The target was a DksA/TraR-type C4 zinc finger protein from the Terrabacteria group, possibly just one domain of it. Its binding site was mostly helical, with hydrophobic patches set among many charged side chains.

Target sequence: MARERTLDVDKYKEILVEERDRLQAELKRIDDRAAGRDRLHSEQAGQDFDEPGGDAATETVERAQSMAVSASLREQLDEVQAALEKVEEGTYGICDSCGKPISKKRLSVLPWATLCKECRSGLSGM

Starting 64-residue minibinder: SSDVADAIDVIQSLLKQLITELMVHYHNHGPNLASFMKKLRQLVREKSSKLLAYLAMEDDDDDQ

Modelled complex:
Amino acid sequence: MARERTLDVDKYKEILVEERDRLQAELKRIDDRAAGRDRLHSEQAGQDFDEPGGDAATETVERAQSMAVSASLREQLDEVQAALEKVEEGTYGICDSCGKPISKKRLSVLPWATLCKECRSGLSGM
Amino acid sequence: SSDVADAIDVIQSLLKQLITELMVHYHNHGPNLASFMKKLRQLVREKSSKLLAYLAMEDDDDDQ
């Protein structure tokens, strides 16, 4: 009897949906916090231009870190959404580059993978 | 072989996830050292567990 390598797409869809929702919630929290922070800074600047207790360097670093975290979360969200599109199209688990199956081993850790290990290694470099 | 390259890619992806999740925690809770270290230990445990499960899986998946 031949070995079966059937992929349980519904299981991975559930994982991907949960990850999408988590990433969207975290992005919203960071974006809302940044928007609130900008409003507070505008109000403070209008009332106190020489506040000696403020740490402008710390606030600049926090803004840069928030932007970097949001960019990383957005990138991850894009990967998850691309994988969910493949679920809807019926192509989940098939490499976008070569059309061969993506291993279950790889998907078990990286459910949002859209490339097989061979194609992923070629794109990542030498 | 491609199996080694896959393992490296999996490790790199888990590390990227760990760093991102840790930075999210930092931005949500600020520079509290105890909270930061607690989250870091949690993430290391979680990602290590996933990596060990990956390493334990055989390339041939048999359905039960």
């Amino acid at each position: 009897m031949a070995r079966e390598r059937t992929l349980d797409v519904d299981k991975y869809k559930e994982i991907l949906v949960e990850e999408r929702d988590r990433l969207q919630a975290e992005l919203k929290r960071i974006d809302d916090r940044a928007a609130g922070r900008d409003r507070l800074h505008s109000e403070q600047a209008g009332q106190d231009f020489d506040e000696p207790g403020g740490d402008a360097a710390t606030e600049t670093v926090e803004r840069a870190q928030s932007m970097a975290v949001s960019a990383s979360l957005r990138e991850q969200l894009d990967e998850v959404q691309a994988a969910l599109e493949k679920v809807e199209e019926g192509t989940y688990g098939i490499c976008d580059s070569c059309g061969k199956p993506i291993s279950k081993k790889r998907l078990s850790v990286l459910p949002w993978a859209t490339l097989c290990k061979e194609c992923r290694s070629g794109l990542s470099g030498m | 072989s491609s199996d080694v390259a896959d393992a490296i890619d999996v490790i790199q992806s888990l590390l990227k996830q760990l760093i991102t999740e840790l930075m999210v925690h930092y931005h949500n809770h600020g520079p509290n050292l105890a909270s930061f270290m607690k989250k870091l230990r949690q993430l290391v445990r979680e990602k290590s567990s996933k990596l060990l499960a990956y390493l334990a899986m055989e390339d041939d998946d048999d359905d039960q």

Every structure and binding outcome here was computed, not measured.

At the start, the binder's first helix made most of the contacts. Its Asp3, Asp6 and Asp9 paired with a basic patch formed by target Lys117, Arg106 and Arg120, while its far end lay over target Val69 and Leu73. The second helix and the acidic tail added contacts around target Lys105.

## Design 1: Glu21Tyr/Asp61Asn

Swapping in Glu21Tyr/Asp61Asn left predicted binding about as good as before. On the first helix, Glu21 had only grazed target Arg22, whereas tyrosine rested against it and hydrogen-bonded to target Glu19. In the tail, Asn61 gave up the aspartate's contact with target Lys104. Gain and loss may have cancelled, and neither substitution was kept.

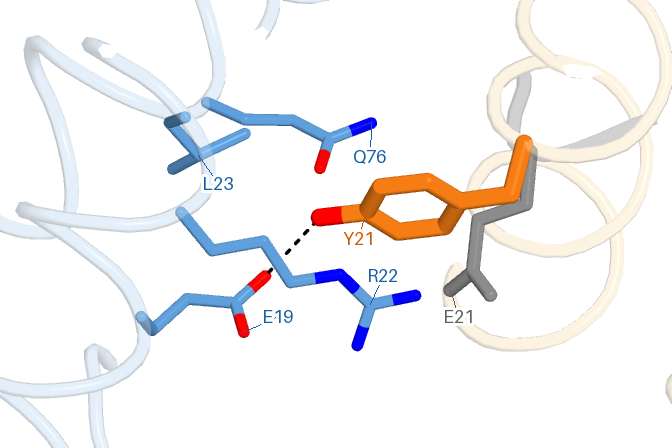
Glu21Tyr, with the old side chain in gray, the new one in orange, and target Glu19, Arg22, Leu23 and Gln76 in blue. Throughout, dashed lines are the polar contacts of just the one model drawn; the text goes by what most predictions agree on, which may be fewer bonds.

## Design 2: Lys16Arg/His27Ile

The modelled interaction benefited from Lys16Arg/His27Ile. Binder His27 had touched target Ser66 and made a backbone hydrogen bond with target Arg33. Isoleucine settled against target Ile30 and Val69, natural partners for a branched hydrocarbon. Meanwhile Arg16 lost the lysine's salt bridge to target Glu75, and binder Ser13 eased off target Leu110. The hydrophobic packing seems the likelier source of the gain, though it was not tested alone. This became the best design so far.

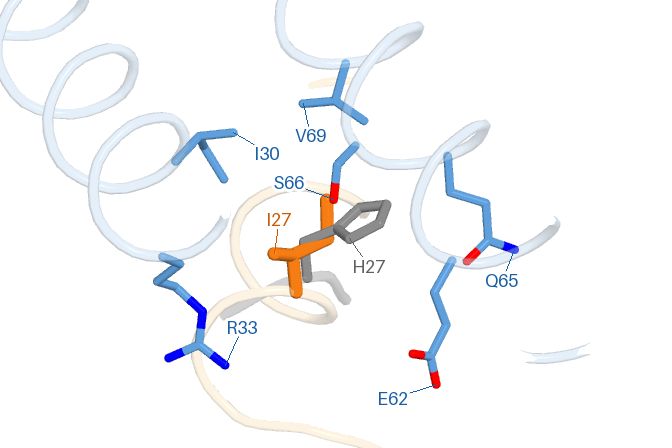
His27Ile among target Ile30, Arg33, Ser66 and Val69.

## Design 3: Asp61Glu

With Asp61Glu installed, the binder was predicted to be equivalent. This tail aspartate now only brushed target Lys105, and the longer glutamate found no lasting partner. The substitution was dropped.

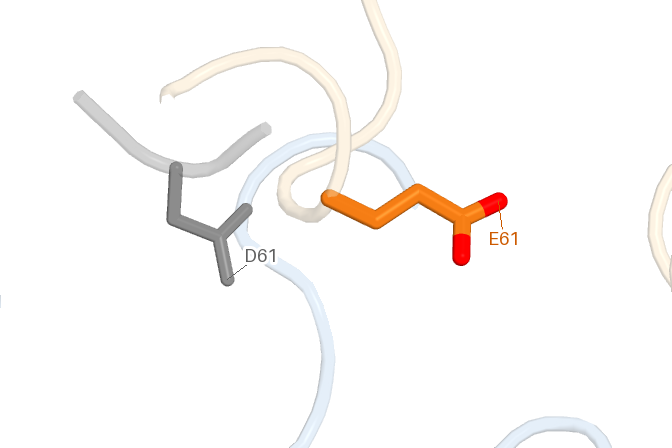
Asp61Glu, with the old binder laid onto the new pose and no target residue close enough to draw.

## Design 4: Asn28Glu

The Asn28Glu variant's predicted grip was tighter than before. Late in the first helix, asparagine had hardly reached target Arg29 and Arg33. Glutamate lay against Arg29 and formed a salt bridge with it, so matching this basic spot with an acid probably explains the gain. Binder Arg16 also picked up target Gln76, and binder Val24 shifted from target Leu73 to Ile30. Glu28 was carried forward.

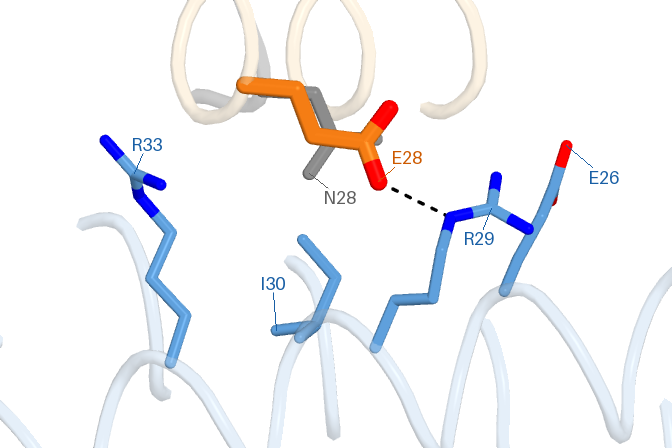
Asn28Glu beside target Glu26, Arg29, Ile30 and Arg33.

## Design 5: Met23Phe/Lys50Arg

Introducing Met23Phe/Lys50Arg gave a weaker predicted binder. Met23 had spanned target Gln65 and Val69, but phenylalanine kept only Val69. New hydrogen bonds, from second-helix Arg50 to the backbone of target Val109 and from binder Gln17 to target Glu19, did not compensate. A rigid ring may fit less well than flexible methionine, although either substitution could be responsible. Both were discarded.

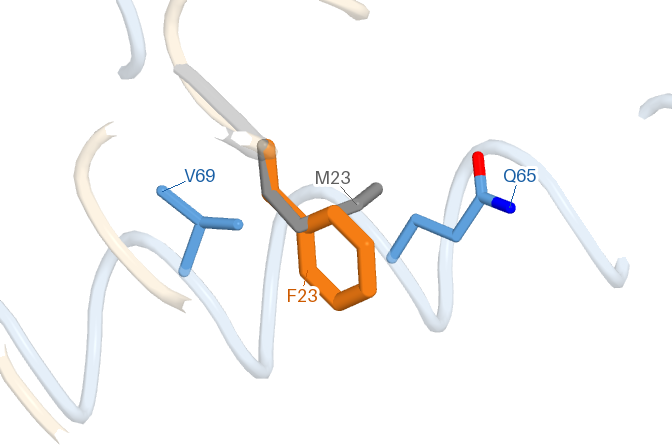
Met23Phe with target Gln65 and Val69.

## Design 6: Ser13Gln/Glu21Arg

The computed interaction improved with Ser13Gln/Glu21Arg. Short Ser13 had scarcely reached target Leu110 and Trp112, while glutamine packed against the leucine and hydrogen-bonded to the tryptophan. Glu21, by now salt-bridged to target Arg22, became an arginine that paired with target Glu19 but stayed against the like-charged Arg22. Binder Gln17 also gained a hydrogen bond to Glu19. Both substitutions entered the best design so far.

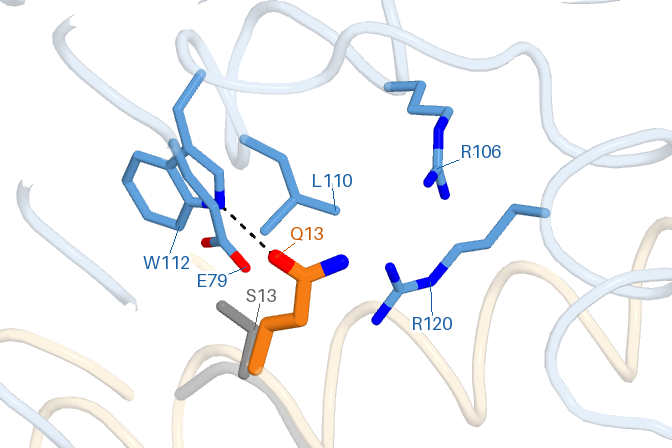
Ser13Gln with target Leu110, Trp112 and their neighbours.

## Design 7: Asp3Asn/Asp59Asn

Carrying Asp3Asn/Asp59Asn, the binder came out equivalent in the prediction. Position 3 traded its salt bridge with target Lys117 for a hydrogen bond, and tail position 59 went from glancing contacts to a hydrogen bond with target Lys105. Binder Arg21 lost its bridge to target Glu19. Neutral amides seemed adequate partners for these lysines, but were not kept.

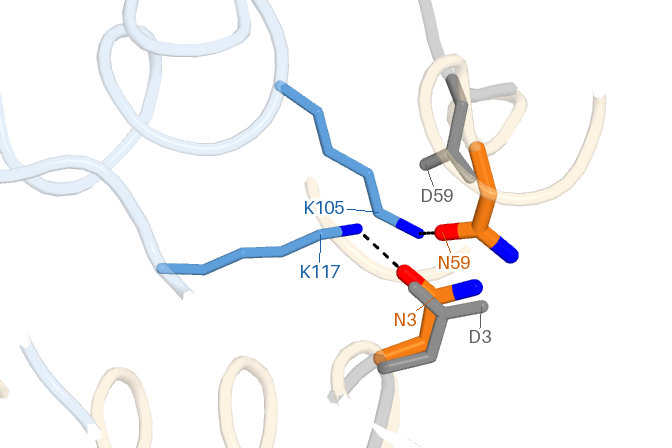
Asp59Asn and Asp3Asn with target Lys105 and Lys117.

## Design 8: Ser2Ala/Asp3Asn

The Ser2Ala/Asp3Asn variant's modelled grip was no tighter or looser. Alanine sat against target Lys117 and Glu118, which serine had only skimmed, and Asn3 again replaced the Lys117 salt bridge with a hydrogen bond. The start of the helix appeared tolerant, and the best design so far stood.

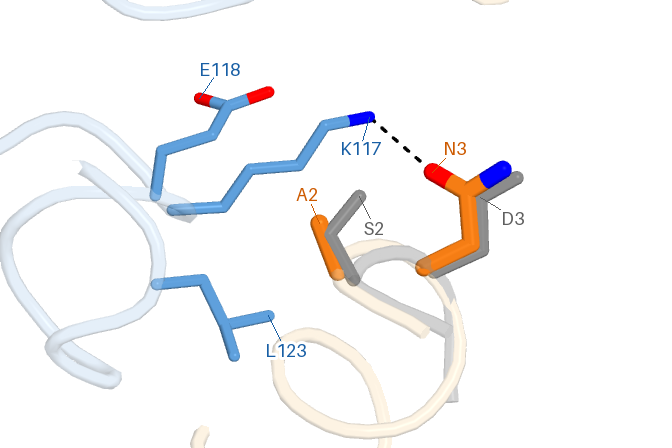
Ser2Ala and Asp3Asn near target Lys117, Glu118 and Leu123.

## Design 9: Ser2Ala/Asp63Ala

Swapping in Ser2Ala/Asp63Ala left an equally good predicted binder. Ala2 again met target Lys117 and Glu118, and Ala63 touched target Ser103 where aspartate had had no stable partner. Such small contacts at the chain ends apparently added little, and neither substitution was retained.

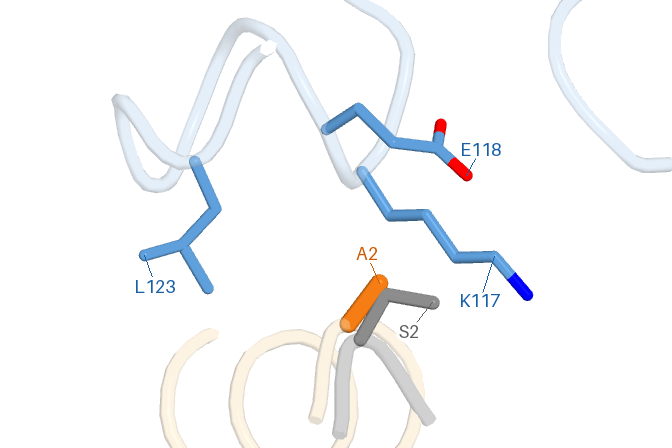
Ser2Ala near target Lys117, Glu118 and Leu123.

## Design 10: Gln12Ala/Lys38Arg

The predicted interaction was unaffected by Gln12Ala/Lys38Arg. Neither position, one on each helix, engaged the target consistently before or after, which probably explains the tie. The pair was set aside.

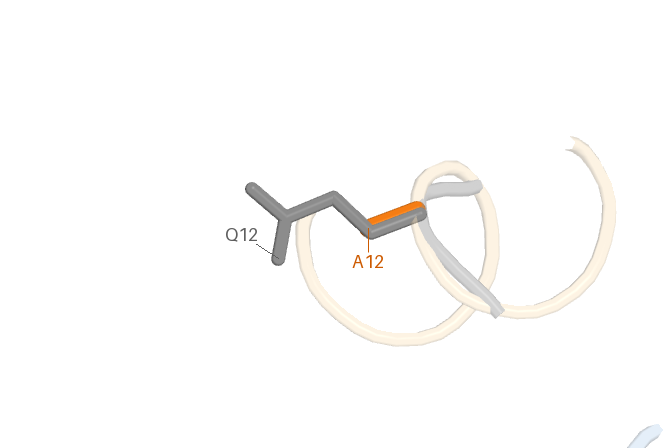
Gln12Ala, with no target residue near enough to draw.

## Design 11: Leu14Phe

With Leu14Phe installed, the binder was predicted to be inferior. Leucine had only grazed target Val109, and phenylalanine packed against it, while binder Arg21 lost its bridge to target Glu19. That bridge had also vanished in design 7 without a net penalty, so the contacts do not fully explain the decline. Perhaps the bulkier ring disturbed how the first helix sat. Leu14 stayed.

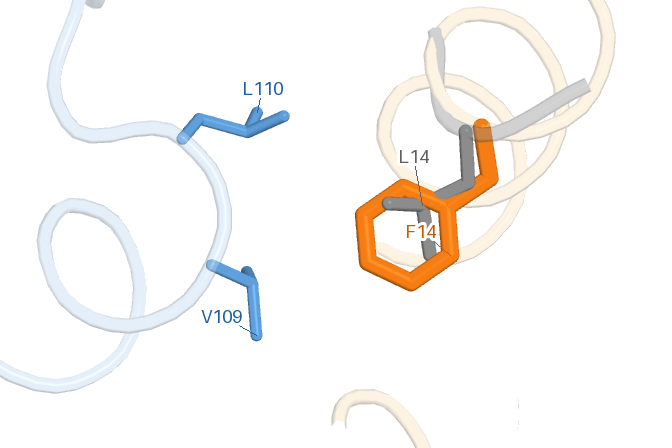
Leu14Phe beside target Val109 and Leu110.

## Design 12: Gln13Tyr

The Gln13Tyr variant's computed grip was looser. Tyrosine lay against target Leu110 and Trp112 but lacked glutamine's hydrogen bond to the tryptophan. Binder Arg16 also came off target Gln76, while binder Ser2 gained target Glu118. This spot seemed to prefer a slim hydrogen-bonding side chain to aromatic bulk, and Gln13 remained.

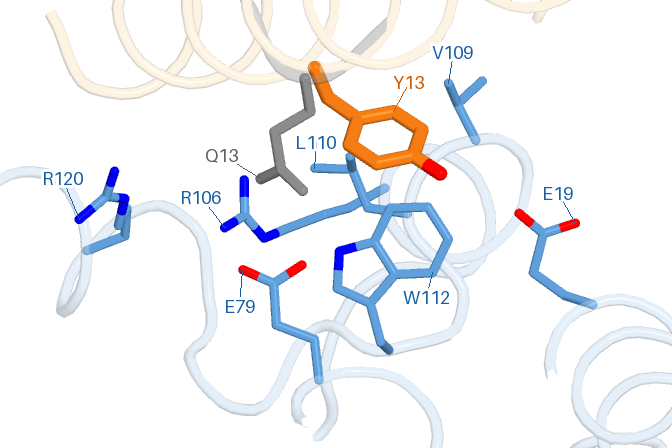
Gln13Tyr with target Leu110, Trp112 and surrounding residues.

## Design 13: Ile19Thr/Arg45Ala

Introducing Ile19Thr/Arg45Ala left expected binding about the same. Both helical positions lacked persistent target contacts with either side chain, so shrinking them presumably cost the interface little. Neither change was adopted.

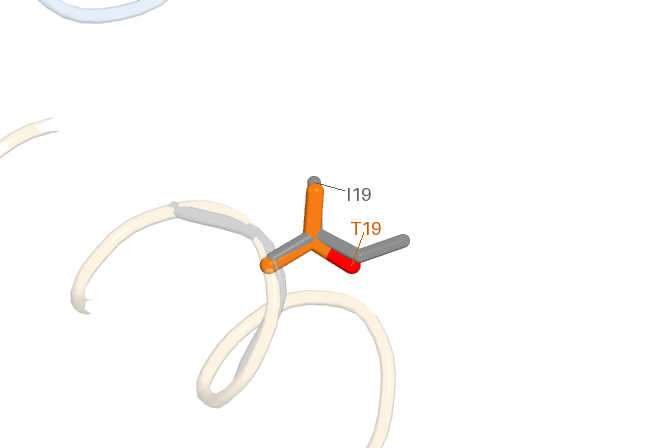
Ile19Thr, with no target residue within drawing range.

## Design 14: Lys39Arg/Asp63Ala

The modelled interaction was indifferent to Lys39Arg/Asp63Ala. Neither second-helix position 39 nor tail position 63 held onto the target before or after. Ala63 did not repeat its contact with target Ser103, suggesting that it had been incidental. The pair was dropped.

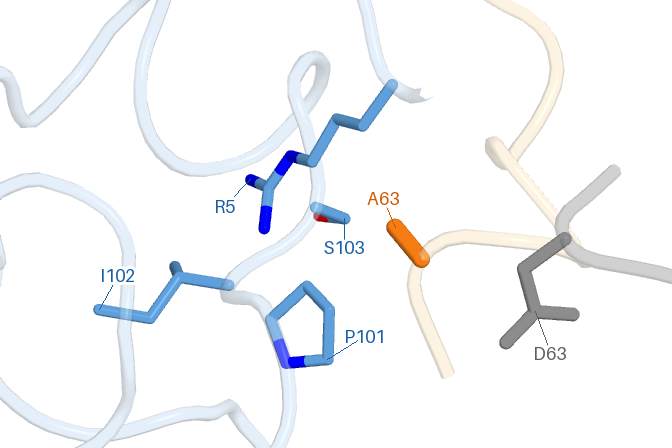
Asp63Ala, with the old binder laid onto the new pose, near target Arg5, Pro101, Ile102 and Ser103.

## Design 15: Arg16Lys/Arg21Gln

With Arg16Lys/Arg21Gln in place, predicted binding was equivalent. Arg16 had touched target Gln76 and paired with target Glu79, and lysine paired with target Glu75 instead. Gln21 still lay against target Arg22, shedding both the like-charge pairing there and the bridge to target Glu19. Although not kept, this pair suggested that Ile27 and Gln13 had contributed more to the earlier gains than the arginines that arrived with them.

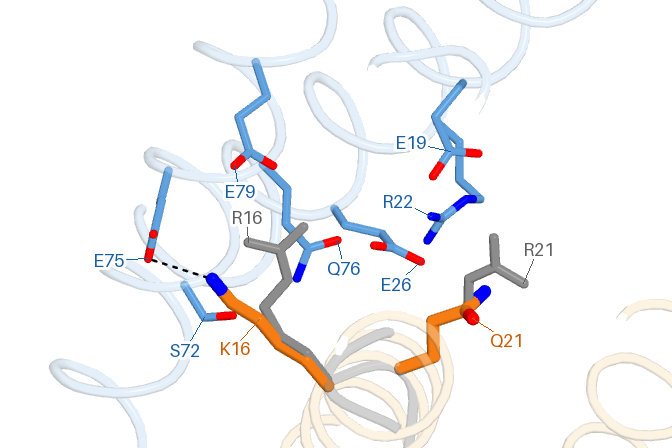
Arg16Lys and Arg21Gln with target Glu19, Arg22, Glu75, Gln76 and Glu79.

## Design 16: Met57Phe/Asp59Gly

The Met57Phe/Asp59Gly variant's predicted hold was essentially unchanged. In the tail, Met57 had contacted target Lys105 and Ser108, with a backbone hydrogen bond to the lysine. Phenylalanine kept only the Lys105 packing, and glycine lost Asp59's faint contacts. These tail interactions appeared dispensable, and the best design so far stood.

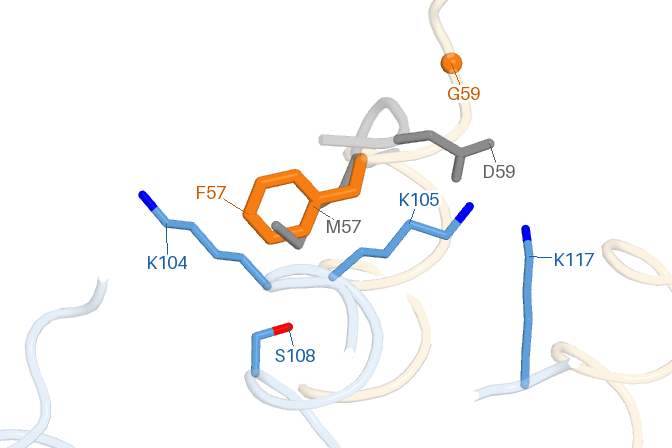
Met57Phe and Asp59Gly with target Lys104, Lys105, Ser108 and Lys117.

## Design 17: Glu28Asp/Glu58Leu

Swapping in Glu28Asp/Glu58Leu weakened predicted binding. The shorter Asp28 bridged to target Arg29 and Arg33 but lost glutamate's packing against Arg29, and binder Val24 moved from target Ile30 to Glu26. In the tail, Leu58 rested on target Lys105, which Glu58 had only brushed, and binder Asp61 gained a bridge to that lysine. Lost packing may have outweighed the added salt bridges, though neither substitution was tested alone. Both were rejected.

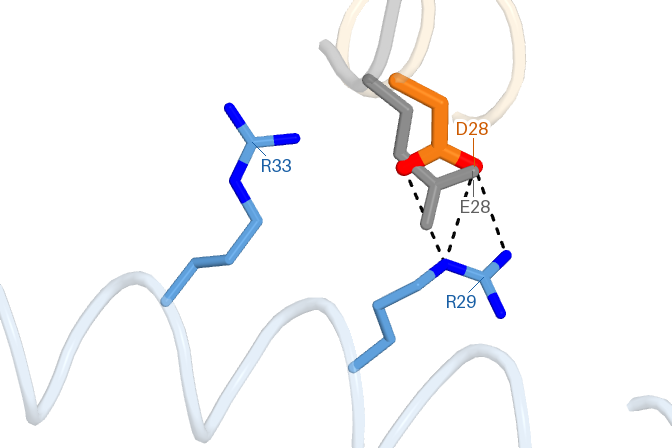
Glu28Asp with target Arg29 and Arg33.

## Design 18: Tyr26Met/Asp62Lys

The computed interaction was unaffected by Tyr26Met/Asp62Lys. Methionine lost first-helix Tyr26's marginal touch on target Gln65, and tail position 62 had no stable partner with either charge. Neither was kept.

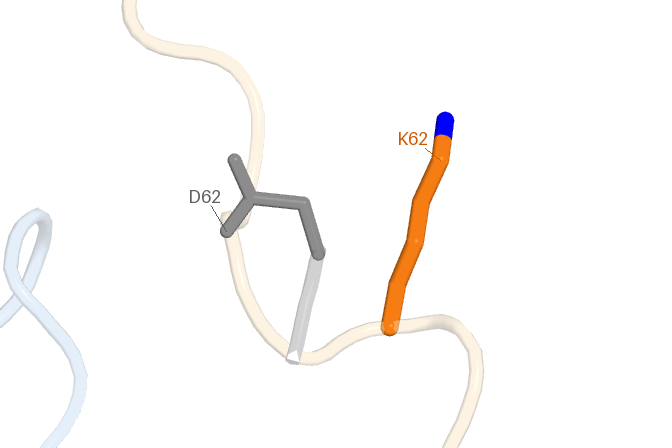
Asp62Lys, with the old binder laid onto the new pose and no target residue close enough to show.

## What the target wants from a binder

The best overall was design 6, carrying Ser13Gln/Lys16Arg/Glu21Arg/His27Ile/Asn28Glu. It was predicted to bind far better than the start, with a confidently modelled interface.

Final sequence: SSDVADAIDVIQQLLRQLITRLMVHYIEHGPNLASFMKKLRQLVREKSSKLLAYLAMEDDDDDQ

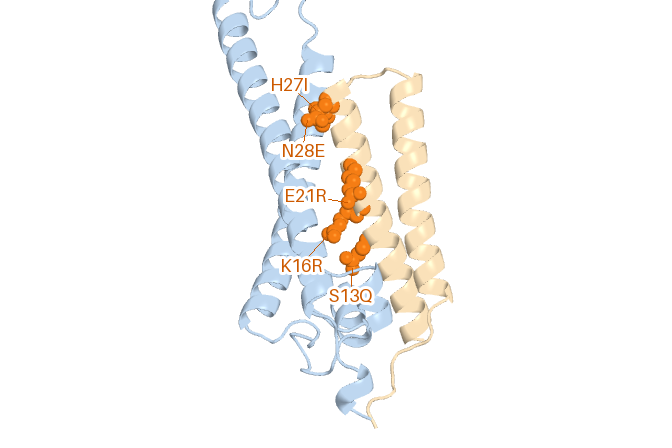
The whole final complex, with the target pale blue, the binder pale orange and side chains that differ from the start as orange spheres.

The predictions favored a first helix that matched the target's chemistry along its length. The strongest cases were a branched hydrophobe at binder position 27 against target Ile30 and Val69, glutamate at 28 against target Arg29, and glutamine at 13 reaching target Leu110 and Trp112. Binder Asp6 and Asp9 met the basic patch, Val10, Val24 and Tyr54 supplied packing, and Gln17 and Thr20 supplied hydrogen bonds, though none of these was varied. Binder position 16 accepted lysine or arginine, and positions 3 and 21 tolerated neutral amides.

The predictions disfavored aromatic replacements for binder Gln13 and Leu14 and, less certainly, phenylalanine at 23 or a shorter acid at 28. Changes in the tail or away from the interface brought no predicted gain.